A binder for this site, on a Bro-N domain-containing protein from Ktedonobacter sp., had to cover aromatic and aliphatic side chains while accommodating the backbone polar groups and charges among them.

Target sequence: MTNEPEQLHTSPFDATRQTTTEGGEYWSARDLAKLLSYSTWQKFQKVILQAQKACEQSGQAVADHFNHQVKMVPIGSGAQRNREDYQLSRYACYLLVQSKTYFTHFISS

Starting binder sequence: DNNNDELDEKLIDLAEMLIRNFKLIVIISGSKEEIEKAYKETREGLEKIMKSKSPKVVKKAKEVYKELEEVYRAVQ

Folding the sequences together gives this model.
């Protein structure tokens, strides 16, 4: 039993933030896909692609904000397959927020 | 005139986009003011979607509205 009142309010959103050894913030795209309730990884990948294009158009290096990861994961019986992910910077997560223009367009119809 | 299944799907997608945008803002924002603004905008968007004549669109928008309130309460 701890008597310290520190950090009694940890939301599942706070738990998804990770840090590098240098102290930089990042989020796993796989973790975000689950938190944001995407039905398939492929649907979220399309949003990531759109955010990457926005990153390029802003003059920022995509690799600095969308660190692509590929892991070989076991699937049983000694077999493995590729599972991709991204380490997303805070700026990358900001770019995932979809445009008000899309929102306004559909609401006004 | 009568909406078709395509319009219904677009409104459902929009409701899902609204809650996802709000969750992202909660994750990345350090400002209660930004979260409050996003909450009000998200709520207003869902209320507009709830005016749909389609029962399945209204059902989805109500489900998302409930989720919005749960997420907002968790970050109070």
């Amino acid at each position: 039993m701890t008597n310290e009142p520190e950090q009694l309010h940890t939301s599942p959103f706070d738990a998804t933030r990770q840090t590098t050894t240098e102290g930089g913030e990042y989020w796993s795209a796989r973790d975000l896909a689950k938190l944001l309730s995407y039905s398939t990884w492929q649907k979220f990948q399309k949003v990531i692609l759109q955010a990457q294009k926005a990153c390029e158009q802003s003059g920022q290096a995509v690799a600095d904000h969308f660190n692509h990861q590929v892991k070989m994961v076991p699937i049983g019986s000694g077999a493995q397959r590729n599972r991709e992910d991204y380490q997303l910077s805070r700026y990358a997560c900001y770019l995932l927020v979809q445009s008000k223009t899309y929102f306004t367009h559909f609401i006004s119809s | 005139d009568n909406n078709n299944d395509e319009l219904d799907e677009k409104l459902i997608d929009l409701a899902e986009m609204l809650i996802r945008n709000f969750k992202l803002i909660v994750i990345i924002s350090g400002s209660k003011e930004e979260i409050e603004k996003a909450y009000k905008e998200t709520r207003e968007g869902l209320e507009k979607i709830m005016k749909s004549k389609s029962p399945k669109v209204v059902k989805k928008a109500k489900e998302v509205y409930k989720e919005l309130e749960e997420v907002y309460r968790a970050v109070q």

Every structure and binding outcome here was computed, and none was measured. Each candidate was compared with the parent sequence, the best design up to that point. Residues belong to the binder unless marked as the target's.

## Candidate 1

Tryptophan in place of Lys10 was paired with methionine in place of Lys48. Lys10, on the first helix, had no steady partner; Lys48, on the second, touched target Ile107. The result was a large predicted loss. No reliable complex emerged, leaving the cause unclear.

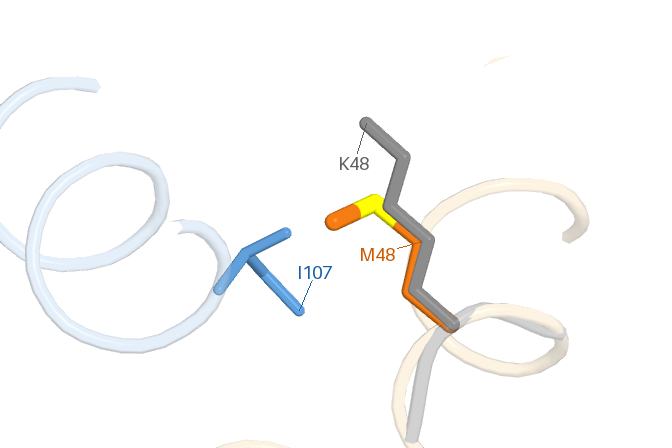
Methionine in place of Lys48 near target Ile107, overlaid on the parent's pose, with the old side chain gray, the new orange and target residues blue. These views use one predicted model apiece and draw its polar contacts as dashes; some don't hold up in repeat predictions, and the text doesn't count them.

## Candidate 2

This candidate had methionine in place of Leu14 and serine in place of Arg20. Leu14 lay against target Tyr102, Phe103 and Phe106, while Arg20 hydrogen-bonded to the backbone of target Leu36 and Ser37. It was expected to be a weaker binder. Methionine missed target Phe103 and serine lost the bond to target Ser37; either could have mattered.

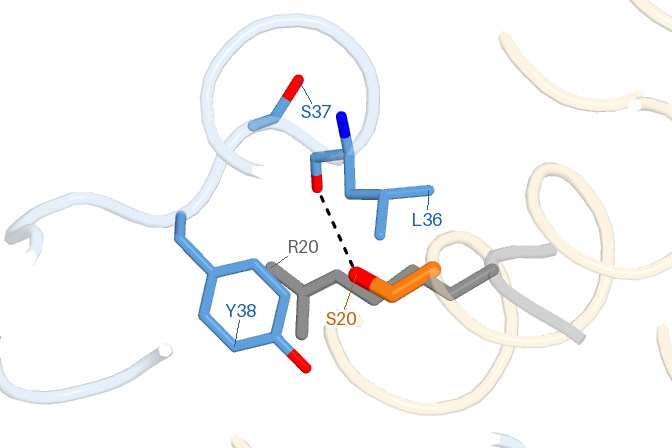
Serine in place of Arg20, with target Leu36, Ser37 and Tyr38.

## Candidate 3

Glutamate in place of Met17 accompanied aspartate in place of Ile28. Met17 touched target Gln98, Tyr102 and Phe103; Ile28 covered target Cys93 and Tyr94. The pair came out far behind in the prediction, without a dependable pose. Burying carboxylates against largely nonpolar surfaces was probably costly.

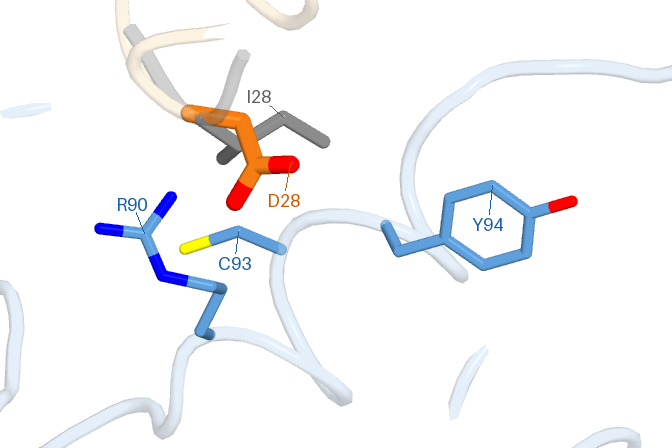
Aspartate in place of Ile28, overlaid on the parent's pose, with target Arg90, Cys93 and Tyr94.

## Candidate 4

The substitutions were phenylalanine in place of Leu24, which nestled among target Leu36, Leu96 and Val97, and alanine in place of Glu41, which formed a salt bridge with target Lys100. They were predicted to impair binding greatly. The ring also reached target Cys93, but the salt bridge vanished, as did Asn21's hydrogen bond to target Gln98. Crowding, lost charge pairing or both may have been responsible.

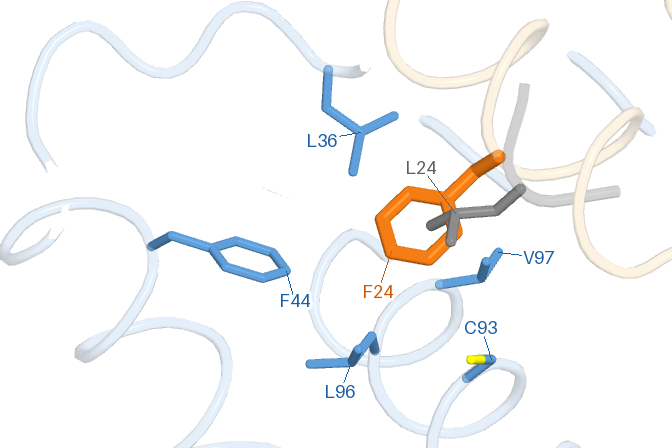
Phenylalanine in place of Leu24, with target Leu36, Cys93, Leu96 and Val97.

## Candidate 5

Phenylalanine in place of Leu11, which grazed target Phe106, came with tyrosine in place of Leu24, in its aliphatic pocket. A much weaker binder was expected, and no convincing complex formed. Both aromatic replacements at position 24 suggested limited room, although neither was tested alone.

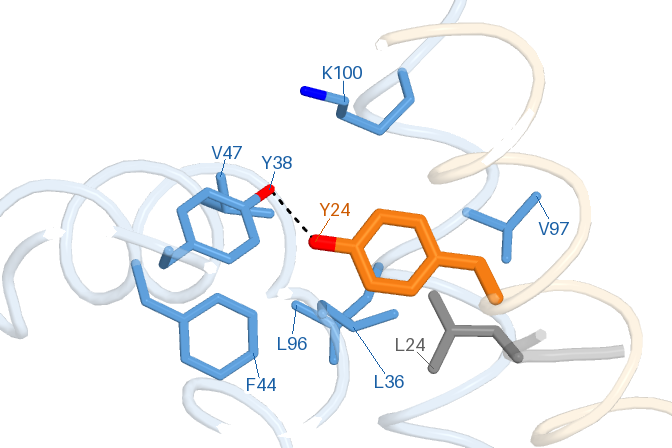
Tyrosine in place of Leu24, with target Leu36, Tyr38, Leu96 and Val97.

## Candidate 6

Phenylalanine was put in place of both Leu14 and Leu18. The former met target Tyr102, Phe103 and Phe106, the latter target Phe103. This candidate came out ahead in the prediction and became the parent sequence. Phe14 kept those partners, Phe18 added target Lys100, and elsewhere Glu34 gained a hydrogen bond to target Tyr94. Broader rings probably covered the aromatic patch better, though their contributions could not be separated.

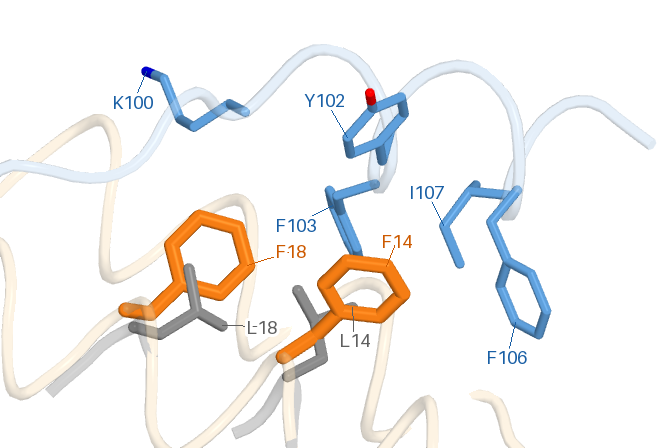
Phenylalanine in place of Leu14 and Leu18, with target Lys100, Tyr102, Phe103 and Phe106.

## Candidate 7

Threonine in place of Met17, now touching only target Gln98, joined glycine in place of Phe18, which rested on target Lys100 and Phe103. A predicted loss followed. Threonine kept its partner, but glycine had none and Glu41's salt bridge disappeared. Glycine likely left a gap and may have loosened the helix.

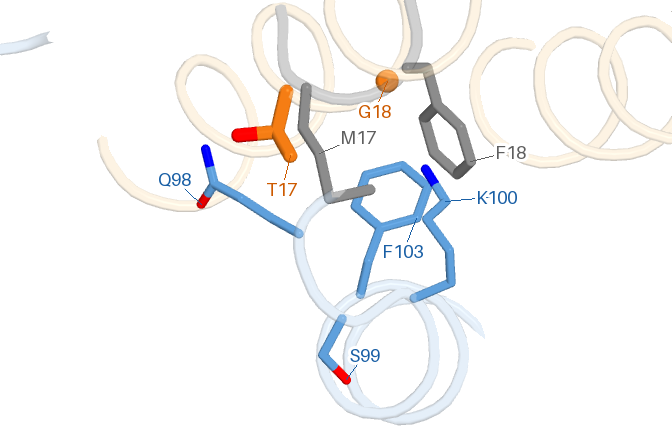
Threonine in place of Met17 and glycine in place of Phe18, with target Gln98, Lys100 and Phe103.

## Candidate 8

Arginine in place of Leu7 was combined with glutamine in place of Gly30. Leu7 touched target Phe106; Gly30, in a loop, brushed target Arg90. The combination was predicted to improve binding and became the parent sequence. Arg7 stayed against target Phe106, and Gln30 settled against target Arg90. Long side chains with polar tips plausibly suited these edges, adding surface while remaining hydrated.

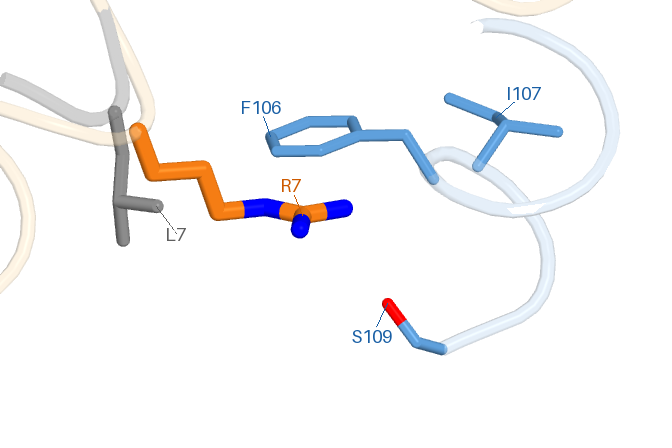
Arginine in place of Leu7, with target Phe106, Ile107 and Ser109.

## Candidate 9

Here isoleucine stood in place of Lys10, by now touching target Phe106, and glutamate in place of Phe14, on the aromatic patch. The prediction put this candidate behind. Isoleucine found no steady partner and glutamate only skimmed target Thr101. A carboxylate was presumably a poor replacement for a ring among rings.

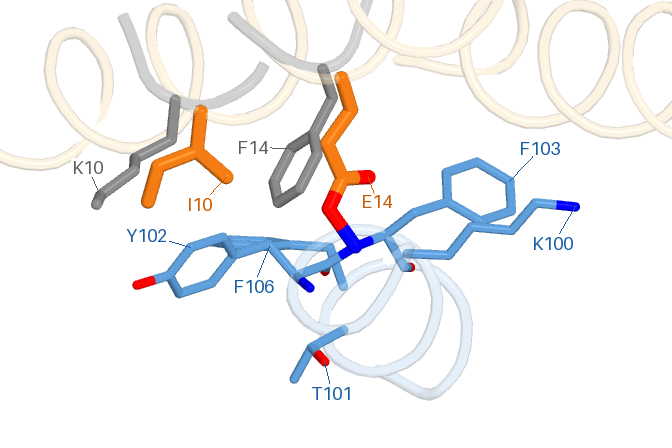
Glutamate in place of Phe14 and isoleucine in place of Lys10, with target Tyr102, Phe103 and Phe106.

## Candidate 10

Glutamate in place of Phe14 returned, with arginine in place of Lys10; both original residues contacted target Phe106. The predicted loss was large. Neither newcomer held a contact, the binder shifted, and Arg7, Leu11 and Phe18 left their aromatic partners. This again implicated glutamate, although the contacts did not explain why arginine fared worse than isoleucine.

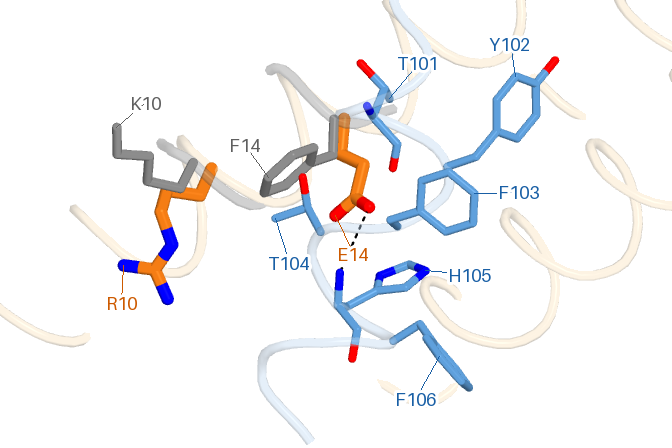
Glutamate in place of Phe14 and arginine in place of Lys10, with target Tyr102, Phe103 and Phe106.

## Candidate 11

Glutamine in place of Phe18, beside target Lys100 and Phe103, accompanied leucine in place of Ile28, beside target Trp27, Cys93 and Tyr94. This was expected to be a far weaker binder. Leucine retained these contacts and the backbone hydrogen bond to target Arg90, whereas glutamine scarcely reached its partners. The missing ring was a likely cause, but Ile25, Ile27 and Gln30 also lost contacts, so leucine may have contributed.

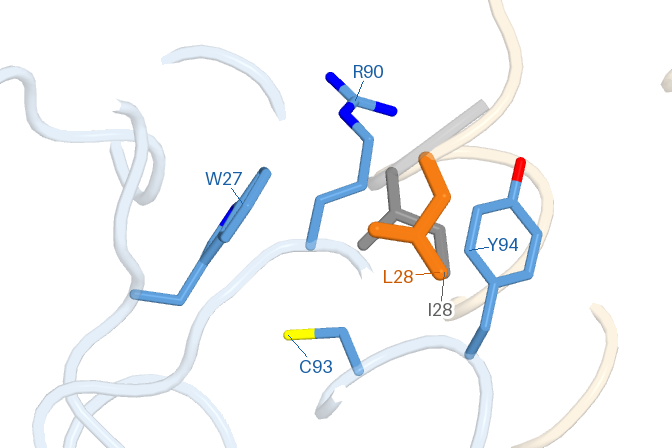
Leucine in place of Ile28, with target Trp27, Arg90, Cys93 and Tyr94.

## Candidate 12

This candidate carried proline in place of Arg7, which touched target Phe106, and asparagine in place of Glu34, which hydrogen-bonded to target Tyr94. Binding was predicted to be impaired. Neither replacement engaged the target, and Phe14 lost target Phe103. Proline may have disturbed the first helix, while asparagine was perhaps too short.

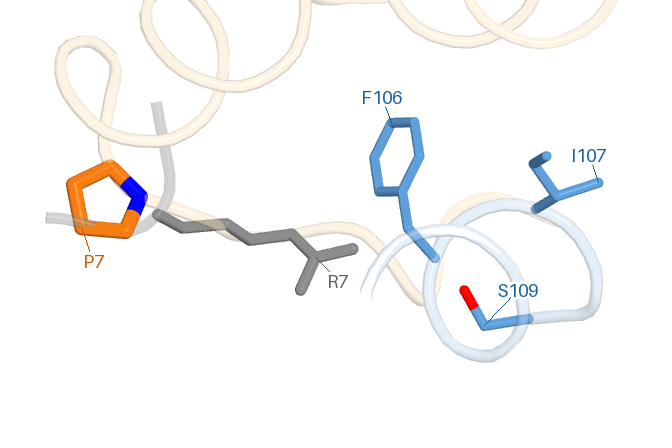
Proline in place of Arg7, with target Phe106, Ile107 and Ser109.

## Candidate 13

Tryptophan in place of Met17, next to target Gln98, came with glycine in place of Lys48, now against target Phe103. The pair came out behind in the prediction. Tryptophan hydrogen-bonded to target Gln98 and reached target Ser99 and Lys100, but glycine touched nothing. Lost packing or a less stable second helix may have outweighed the additions.

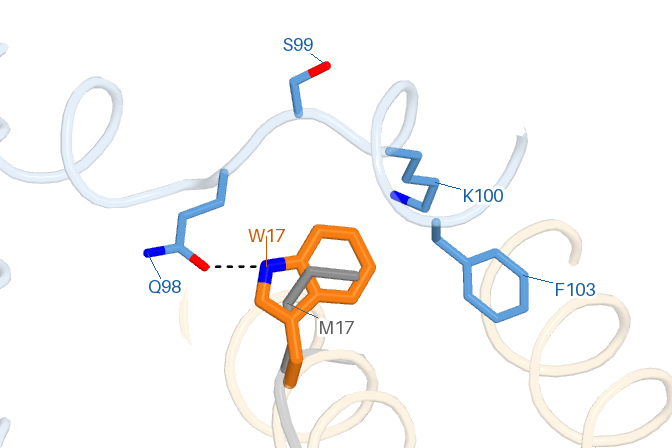
Tryptophan in place of Met17, with target Gln98, Ser99, Lys100 and Phe103.

## Candidate 14

Glutamine in place of Met17, again beside target Gln98, joined asparagine in place of Ser29, a loop residue grazing target Arg90 and Tyr94. A weaker binder was expected. Glutamine added a hydrogen bond to target Gln98, and asparagine only brushed target Arg90. Ile25, Ile27 and Ile28 each lost a nonpolar contact, possibly offsetting the new bond.

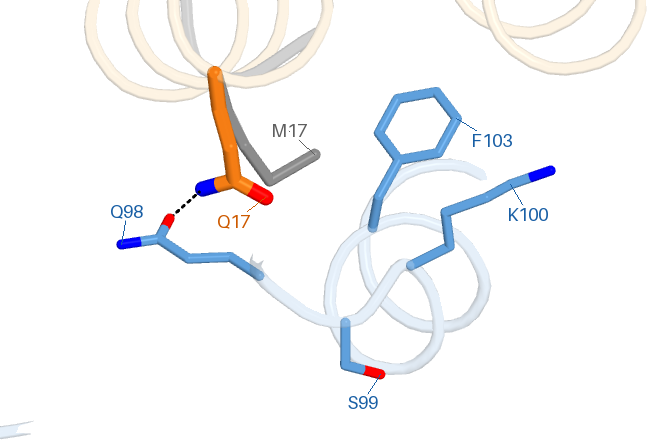
Glutamine in place of Met17, with target Gln98, Ser99, Lys100 and Phe103.

## Candidate 15

The substitutions were valine in place of Leu11, against target Phe106, and arginine in place of Glu34, bonded to target Tyr94. They brought a predicted loss. Valine kept its partner, but arginine made no lasting contact and Ile25 left target Tyr94. As with asparagine, removing the carboxylate may have mattered.

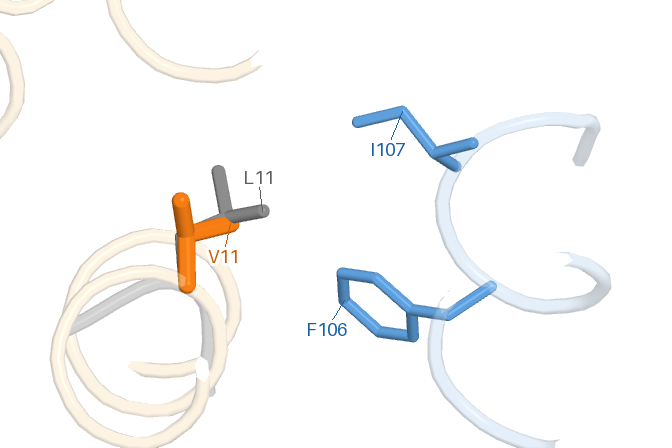
Valine in place of Leu11, with target Phe106 and Ile107.

## Candidate 16

Isoleucine in place of Arg20 accompanied aspartate in place of Asn21. Arg20 hydrogen-bonded to the backbone of target Leu36 and Ser37, and Asn21 to that of target Gln98. The prediction placed this candidate behind. Aspartate added bonds to target Ser99, while isoleucine touched target Leu36 and Tyr38 without hydrogen bonding. As with serine, losing arginine's reach to the backbone was a plausible cost.

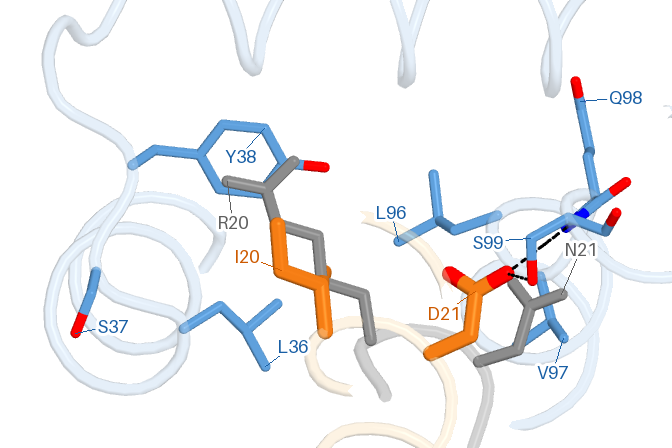
Aspartate in place of Asn21 and isoleucine in place of Arg20, with target Leu36, Ser37, Gln98 and Ser99.

## What the target wanted

Candidate 8, carrying Arg7, Phe14, Phe18 and Gln30, was the best design. It came out far ahead of the start in the prediction, with a confidently modelled interface.

Final binder sequence: DNNNDERDEKLIDFAEMFIRNFKLIVIISQSKEEIEKAYKETREGLEKIMKSKSPKVVKKAKEVYKELEEVYRAVQ

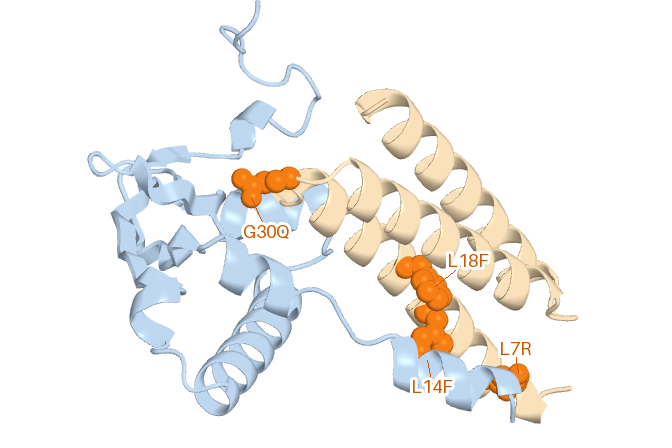
The final complex, with the target pale blue, the binder pale orange and side chains differing from the start as orange spheres.

Since substitutions came in pairs, individual preferences remained inferences. The predictions favored aromatic rings at positions 14 and 18, over the patch formed by target Tyr102, Phe103 and Phe106. They favored keeping aliphatic Leu24 and Ile28, which with Ile27 covered the surface around target Trp27, Leu36, Cys93 and Val97. Around these, the preferred design used Arg20 and Asn21 for backbone hydrogen bonds, acidic Glu34 and Glu41 for target Tyr94 and Lys100, and long polar side chains at positions 7 and 30.

The predictions disfavored candidates with carboxylates on nonpolar surfaces, rings at position 24, or glycine or proline at helical contact positions. Extra hydrogen bonds did not suffice when established contacts were lost.